# A minibinder against a TIGR02301 family protein

The target, a TIGR02301 family protein from Alphaproteobacteria: MSGLPARAQSAAPGQETPAAPYDADLQRLAEVLGSLQYLRTVCGANEGQKWRSEMQALIDAEAPSGERRRQIVARYNRGYRGFEQTYRTCTPAADLAIRRYLEEGARIAREITARYAN

The starting design, a 68-residue minibinder: QPEDDYSGYSLDEQLRIALGRLILSRRFGPEARSLTVAEVEYVYDKGYEIGSASEIAELIRRHRRARQ

The predicted pose of the binder on its target:
């Protein structure tokens, strides 16, 4: 016997995607990707828009529209612009920040995947 | 992390793989949760840009069979 989908779970108009328990982590991850997009460019990685493209793929999968999407995009932009104003050249501090953000981004992504899979 | 060992990958690769696993798990569901590092790279090489979850799932199944 197959069950029928319940429509009682549908969100009202104006409620796009509901908040998720990992939204703070998603927002931080987006911020990390924005920071990496700027810092890697400053340090000559020649990657084009790699991190922006990764962020776009992530948000298209998680929050394709609505307020959640806008909040995540705002955090990405904050990460990018925050470093644009303070890191004008590639310094050892910028290299260290890149390493730290790569490590943090990977940790966050793994944590969301583990919790979401349960 | 099933069948995964990040220690042999650069930090760039570790983030890319973790992101790829996350993105793919959101896009086509439970099969992506158990992707190995090699499988994530294979999907990225062959094209999650194909545009449908069923095509990506079939690509993964074909890849797994070819390696058996």
């Amino acid at each position: 016997m197959s069950g029928l989908p319940a429509r009682a779970q549908s969100a009202a108009p104006g409620q796009e995607t509901p908040a998720a328990p990992y939204d703070a982590d998603l927002q931080r991850l987006a911020e990390v990707l924005g920071s990496l997009q700027y810092l890697r460019t400053v340090c000559g990685a020649n990657e084009g828009q790699k991190w922006r493209s990764e962020m776009q793929a992530l948000i298209d999968a998680e929050a394709p529209s609505g307020e959640r999407r806008r909040q995540i995009v705002a955090r990405y932009n904050r990460g990018y612009r925050g470093f644009e104003q303070t890191y004008r050249t590639c310094t050892p501090a910028a290299d260290l920040a890149i390493r730290r953000y790569l490590e943090e981004g990977a940790r966050i992504a793994r944590e969301i995947t583990a919790r979401y899979a349960n | 992390q099933p069948e995964d060992d990040y220690s042999g990958y650069s930090l760039d690769e570790q983030l890319r793989i973790a992101l790829g696993r996350l993105i793919l798990s959101r896009r086509f569901g439970p099969e992506a949760r158990s992707l190995t590092v090699a499988e994530v790279e294979y999907v990225y090489d062959k094209g999650y840009e194909i545009g449908s979850a069923s095509e990506i799932a079939e690509l993964i199944r074909r890849h797994r069979r070819a390696r058996q």

The site was mostly helical. Along its middle lay hydrophobic target residues, including Leu29, Leu33, Trp51, Leu58, Leu102 and Ile112, bordered by charged ones such as Arg40, Glu54, Glu62 and Arg110. The binder laid its first helix along this surface.

None of these binders was made or assayed, so all structures and binding effects are predictions. Each round applied one or more replacements to the running best. Residues below belong to the binder unless they are introduced as the target's.

## The first helix and its surroundings

Round 1 tried Ser25Val, and the predicted effect was positive. The serine, late in the first helix, had no consistent partner, whereas valine rested against target Ala117. A small nonpolar side chain plausibly suited that methyl group better than a hydroxyl did. Farther away, Asp12 gained a salt bridge to target Lys50. This design became the running best.

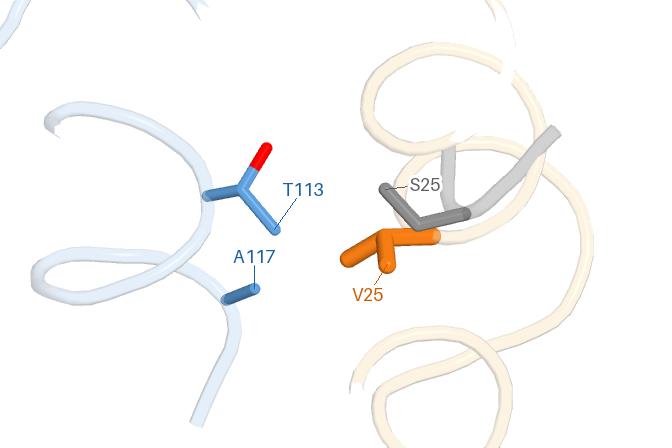
Ser25Val beside target Thr113 and Ala117, with the old side chain gray, the new one orange and target residues blue. These views use one predicted model apiece and draw its polar contacts as dashes; the text counts only contacts that most of the models share.

In round 2, Asp12Glu + Arg16Gln + Val25Phe + Arg33Gly ranked worse. Glutamate kept the negative charge but lost the salt bridges to target Arg40 and Lys50, and glycine gave up a hydrogen bond to target Asn118. Gln16 hydrogen-bonded to target Lys50 and Phe25 reached target Tyr116, apparently without making up the difference. No single replacement could be blamed.

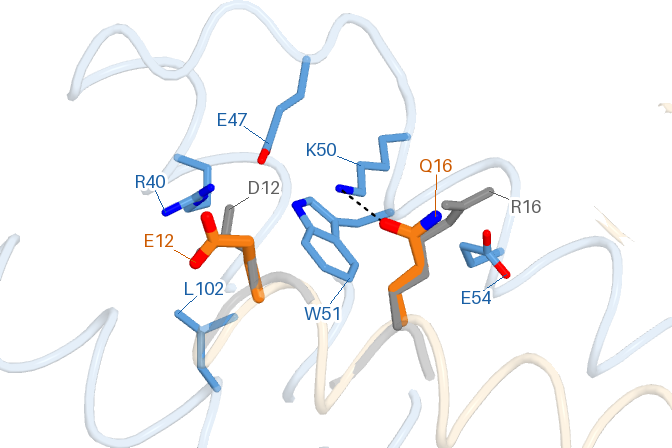
Asp12Glu + Arg16Gln among target Arg40, Glu47, Lys50, Trp51, Glu54 and Leu102.

## The third helix

Round 3, Tyr44His, was computed to be about neutral and was not kept. Both side chains hydrogen-bonded from the third helix to target Glu54, so one polar ring seemed able to stand in for the other.

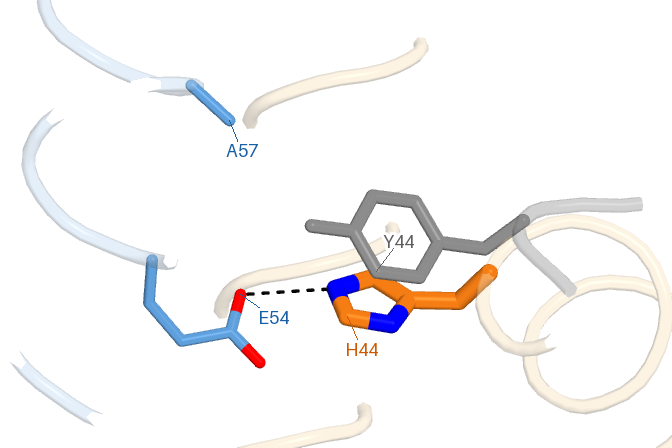
Tyr44His with target Glu54 and Ala57.

Tyr48Trp, in round 4, left the ranking about where it was and was also set aside. One turn farther along that helix, neither ring held a lasting contact with the target, so the larger indole had no evident surface to cover.

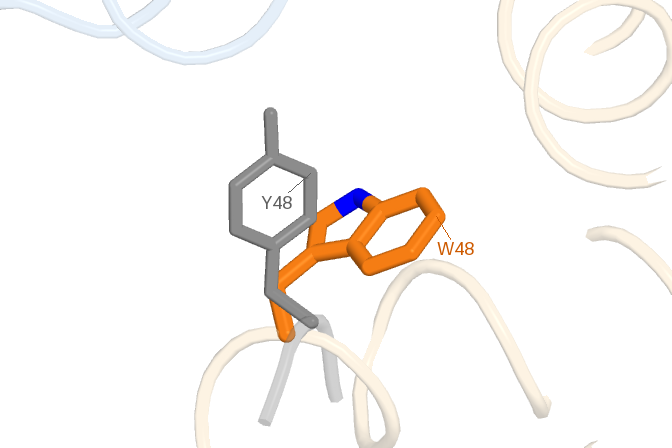
Tyr48Trp, with the old binder laid onto the new pose and no target residue close enough to draw.

## Along the binding face

Round 5 combined Leu11Glu + Arg16Tyr + Tyr44His + Ala57Leu, and the set was expected to help. Where arginine had leaned on target Glu54, Tyr16 lay against both Lys50 and Glu54 of the target, perhaps offering a flat surface to their long side chains. Glu11 still touched target Leu102 but shed leucine's packing against target Arg99 and Glu103. His44 packed against target Glu54 as well as hydrogen-bonding to it, while Leu57, in the fourth helix, had no regular target partner. Nearby, Leu19 now reached target Trp51. The credit could not be divided, and all four entered the running best.

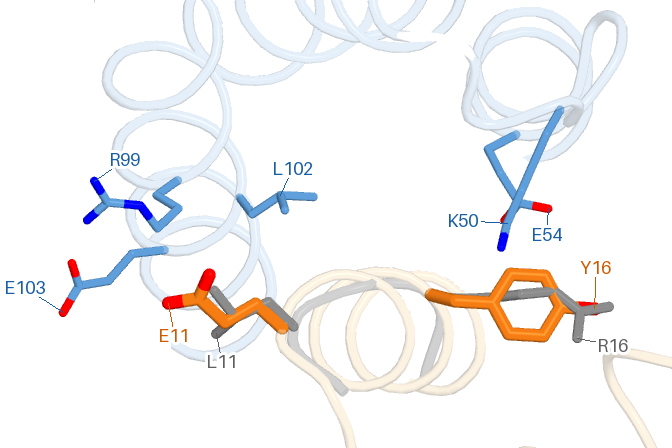
Leu11Glu + Arg16Tyr with target Lys50, Glu54, Arg99, Leu102 and Glu103.

For round 6, Leu19His + Arg21Gln + Arg26Gly, the predicted effect was strongly negative. Leu19 had nestled among target Leu29, Leu33, Trp51 and Glu54; histidine hydrogen-bonded to the glutamate but let go of target Leu29 and Trp51. Gly26 lost arginine's salt bridge to target Glu62 and its hydrogen bond to target Tyr22, while Gln21 stayed against target Thr113. A polar ring in a greasy patch, the missing arginine and glycine's tendency to loosen helices could each have contributed.

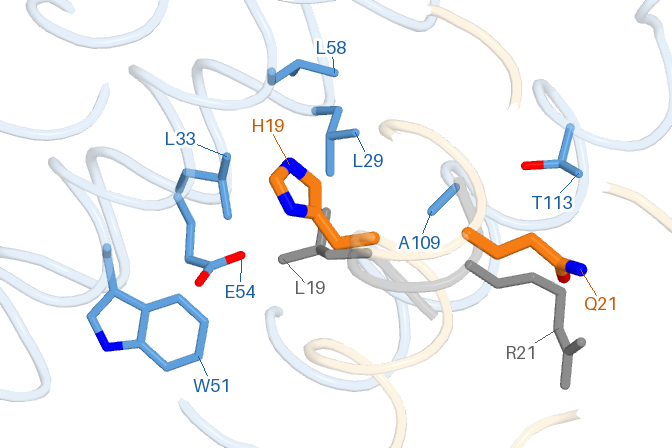
Leu19His + Arg21Gln with target Leu29, Leu33, Trp51, Glu54 and Thr113.

Asp12Met + Gln14Glu + Arg26His, in round 7, was computed to be unfavorable. Methionine preserved the packing at position 12 but had no charge to pair with target Arg40. His26 lay against target Tyr22, Leu58 and Tyr116, yet offered target Glu62 a hydrogen bond in place of a salt bridge. Position 14 only grazed the target either way. The lost charge pairs were a likely cost, though neither was isolated here.

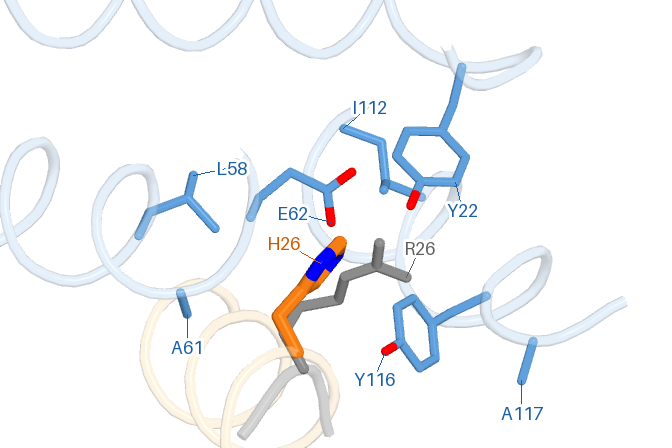
Arg26His with target Tyr22, Leu58, Ala61, Glu62 and Tyr116.

## The fourth and second helices

Round 8 introduced His63Tyr, with essentially no predicted effect. Neither residue at this fourth-helix position engaged the target consistently. Contacts shifted elsewhere, with Val25 and Arg26 meeting target Tyr116, but the running best stood.

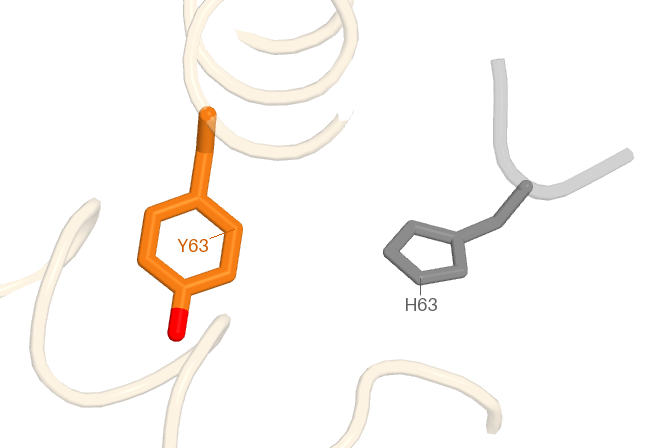
His63Tyr, with the old binder overlaid on the new pose and no target residue within drawing range.

Glu31Phe ranked about the same in round 9 and was not adopted. Exchanging an acid for an aromatic ring was a big chemical change, but this second-helix position found no stable target partner with either.

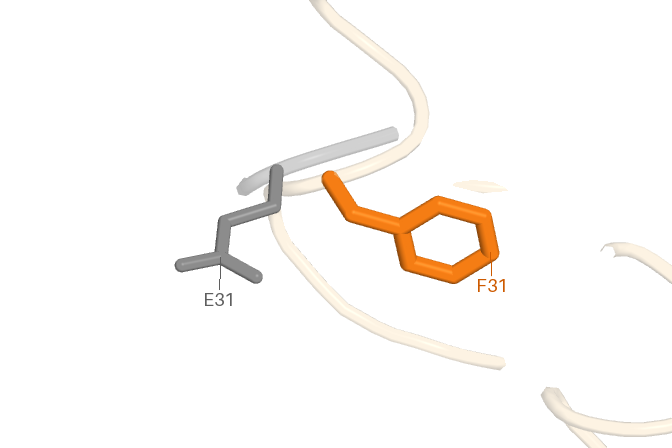
Glu31Phe, with no target residue near enough to show.

## The first helix and the flanking contacts

Round 10 made the single replacement Asp12Asn, which was expected to hurt. Aspartate had formed a salt bridge with target Arg40, despite sitting near the like charge of target Glu47. Asparagine, similar in size but neutral, hydrogen-bonded to target Glu47 and Lys50 instead. The comparison suggested that pairing with the arginine was worth more than those new bonds and the relief of repulsion together.

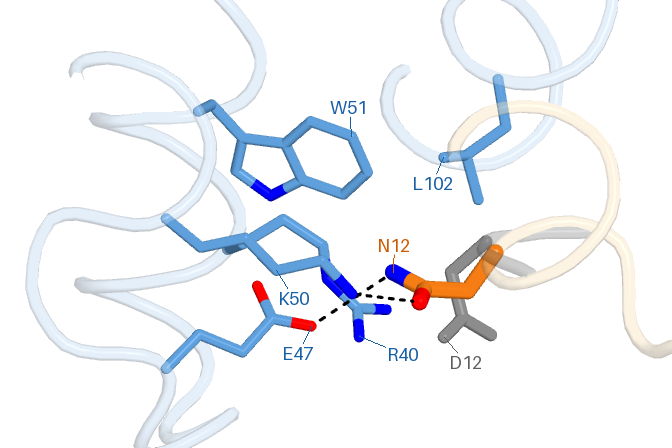
Asp12Asn among target Arg40, Glu47, Lys50, Trp51 and Leu102.

With Ala18Leu, round 11 ranked worse. Alanine had sat against target Ala106, and leucine extended to target Arg110 as well. However, neighboring Leu15 lost its own contact with target Ala106. The helices probably approached too closely here to take extra bulk without disturbing the fit.

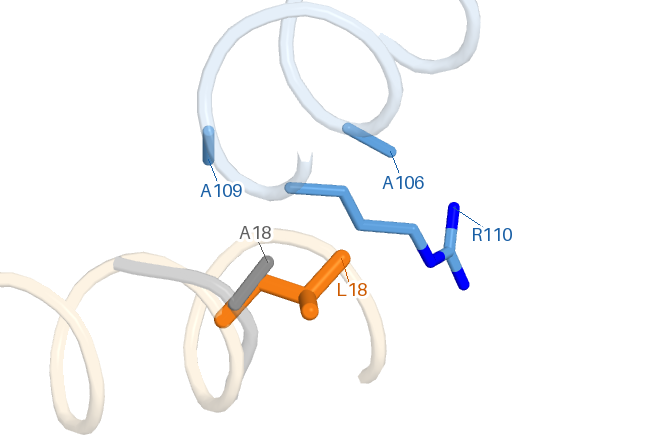
Ala18Leu facing target Ala106, Ala109 and Arg110.

Round 12 brought Tyr6Pro + Arg33Gly + Ile56Val + His63Tyr, and the predicted effect was negative. Tyr6, in the opening loop, had lain against target Arg110, and Arg33, in the second helix, against target Thr113 and Ala117. Proline and glycine maintained none of this. Positions 56 and 63 had no persistent target contact before or after, so the flanking losses seemed the likelier explanation.

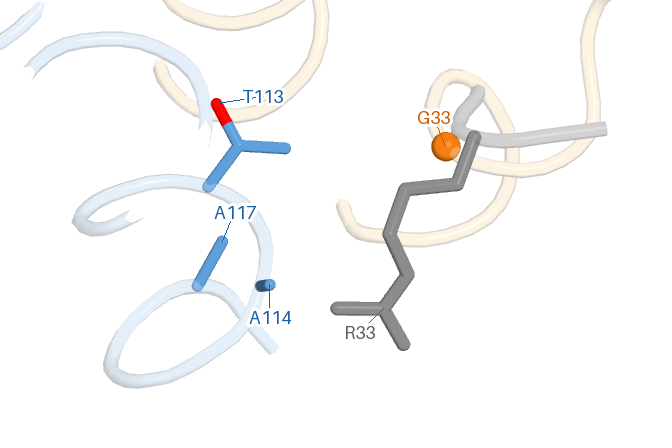
Arg33Gly beside target Thr113, Ala114 and Ala117.

In round 13, Glu11Gln + Asp12Val + Leu15Met was computed to be unfavorable. Met15 kept the same neighbors as leucine, and Gln11 added a hydrogen bond to the backbone of target Arg99. Val12, though, retained only target Leu102, forfeiting the salt bridge, and Leu19 slipped away from target Leu29 and Trp51. This agreed with a need for aspartate at position 12, without clearing the other replacements.

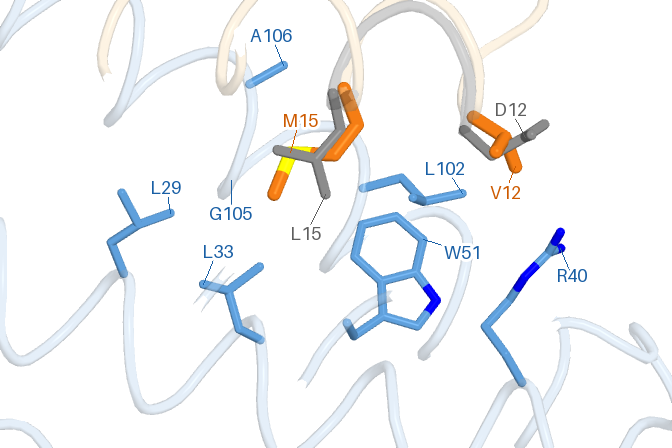
Asp12Val + Leu15Met with target Leu29, Arg40, Trp51, Leu102, Gly105 and Ala106.

Arg21Thr, the replacement in round 14, was expected to hurt. The long arginine had rested on target Thr113, which threonine scarcely reached. Shorter reach may have been the cause, along with the poorer fit of a beta-branched residue in a helix.

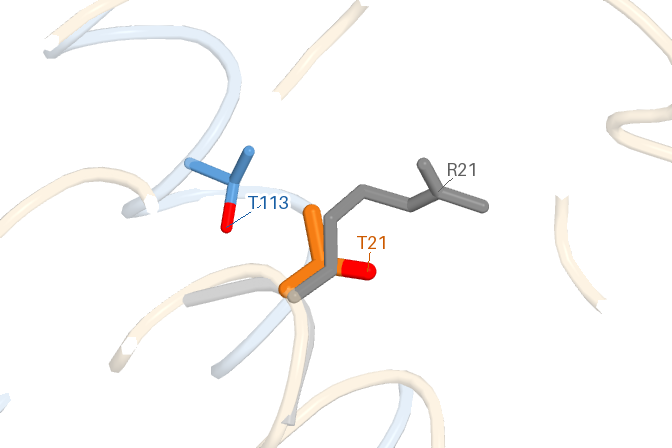
Arg21Thr next to target Thr113.

Round 15 reversed a charge with Asp12Lys, and it ranked worse. Lysine formed a salt bridge with target Glu47, but it placed a positive charge beside target Arg40, aspartate's former partner. Every replacement tried at position 12 had lost that pairing, and a bridge to another neighbor appeared to be no substitute.

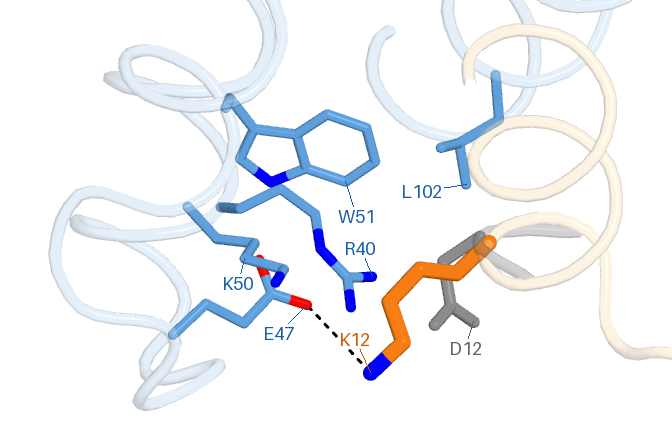
Asp12Lys with target Arg40, Glu47, Lys50, Trp51 and Leu102.

Leu19Ser + Arg27Pro + Arg33Pro followed in round 16 and was computed to be highly unfavorable. No reliable bound arrangement emerged, so there were no new contacts to read. Previously, Leu19 had occupied the hydrophobic center, Arg27 had touched target Ala61, and Arg33 had met target Thr113 and Ala117. A small polar serine would cover that center poorly, and the prolines might have disrupted their helices.

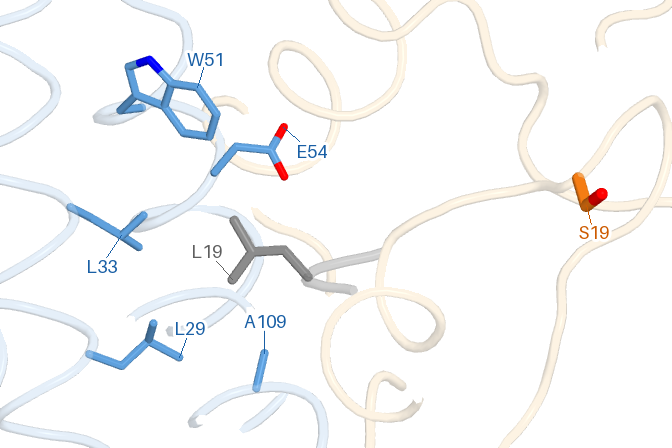
Leu19Ser, with the variant laid onto the earlier design's pose, near target Leu29, Leu33, Trp51, Glu54 and Ala109.

The predicted effect of round 17, Tyr6Ala + Glu11Leu + Tyr16Arg + Gly51Lys, was negative. Leu11 recovered its packing against target Arg99 and Glu103, but Arg16 merely brushed target Glu54, where tyrosine had covered both it and target Lys50. Ala6 lost hold of target Arg110, and loop position 51 remained without a partner. The result was consistent with useful roles for the tyrosines, although neither was tested alone.

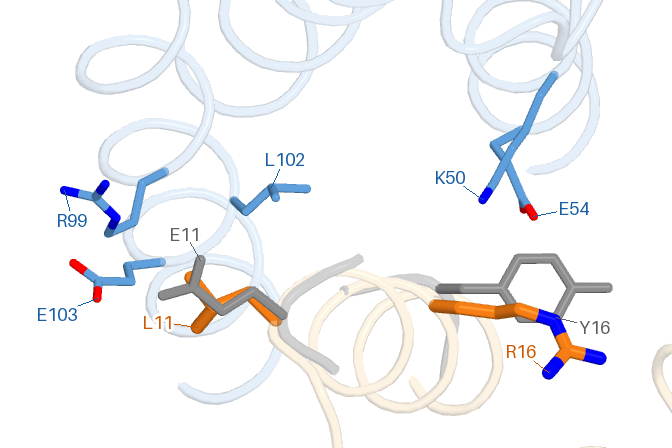
Glu11Leu + Tyr16Arg with target Lys50, Glu54, Arg99, Leu102 and Glu103.

Round 18 changed one residue, Leu15Lys, and ranked far worse. Leucine had fitted among target Trp51, Leu102, Gly105 and Ala106; with lysine, the binder could not be placed on the target with any certainty. The likely reason was the cost of burying a charge in a nonpolar pocket.

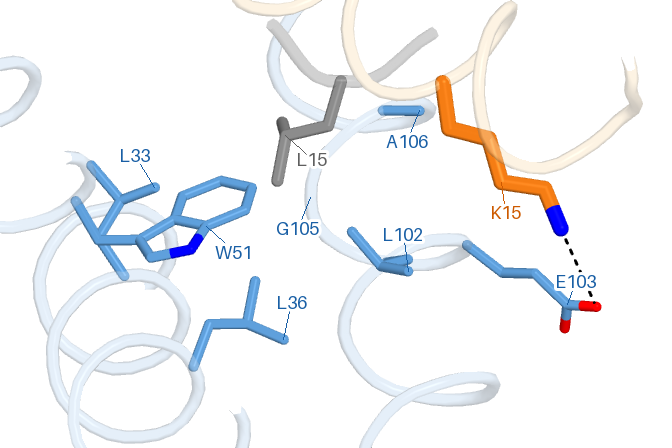
Leu15Lys with target Leu33, Leu36, Trp51, Leu102, Gly105 and Ala106.

## The helices around the binding face

In round 19, Glu31Phe + Lys46Arg + Glu55Asp was computed to be favorable and became the running best. These positions, in the second, third and fourth helices, made no sustained target contact before or after. Elsewhere, Arg26 gained packing against target Asn118, while Val25 lost target Ala117. The contacts did not explain the gain, and Glu31Phe alone had been about neutral.

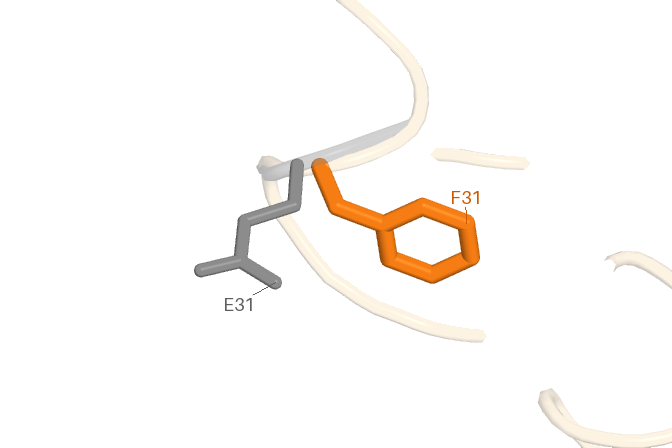
Glu31Phe, with no target residue close enough to appear.

## What this target wants from a binder

The best design overall came from round 19: QPEDDYSGYSEDEQLYIALGRLILVRRFGPFARSLTVAEVEYVHDRGYEIGSASDILELIRRHRRARQ

It carried Leu11Glu + Arg16Tyr + Ser25Val + Glu31Phe + Tyr44His + Lys46Arg + Glu55Asp + Ala57Leu. It ranked far better than the start, and its interface was predicted with confidence.

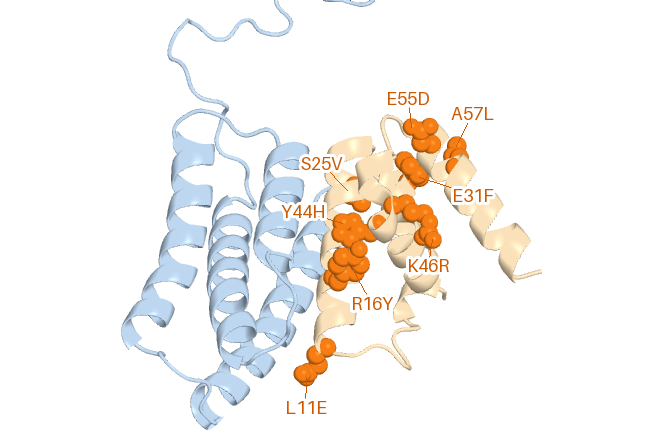
The whole final complex, with the target pale blue, the binder pale orange and side chains that differ from the start as orange spheres.

The predictions favored a helix with a hydrophobic stripe: Leu15 against target Trp51 and Leu102, Leu19 against target Leu29, Leu33 and Trp51, and a small Ala18 opposite target Ala106. Leu22 and Ile23 continued the stripe over target Leu58, though they were never varied.

Around the stripe, they favored matched charges, with Asp12 paired to target Arg40 and, on evidence from combined replacements only, Arg26 to target Glu62. Arginine was preferred to threonine at position 21, and valine to serine at 25, although valine's contact did not persist. Tyr6, Tyr16, Arg33 and His44 lined the edges, and Glu11 paired with target Arg99 in the final model, but their individual worth remained uncertain.

The predictions argued most directly against a positive charge at position 15, added bulk at 18, and neutralizing or reversing the charge at 12. Less directly, they disfavored polar residues at 19 and glycine or proline at helical contact positions. Several variants gained contacts and still ranked worse, so preserving the close nonpolar fit and its flanking salt bridges appeared to matter more than touching more of the target.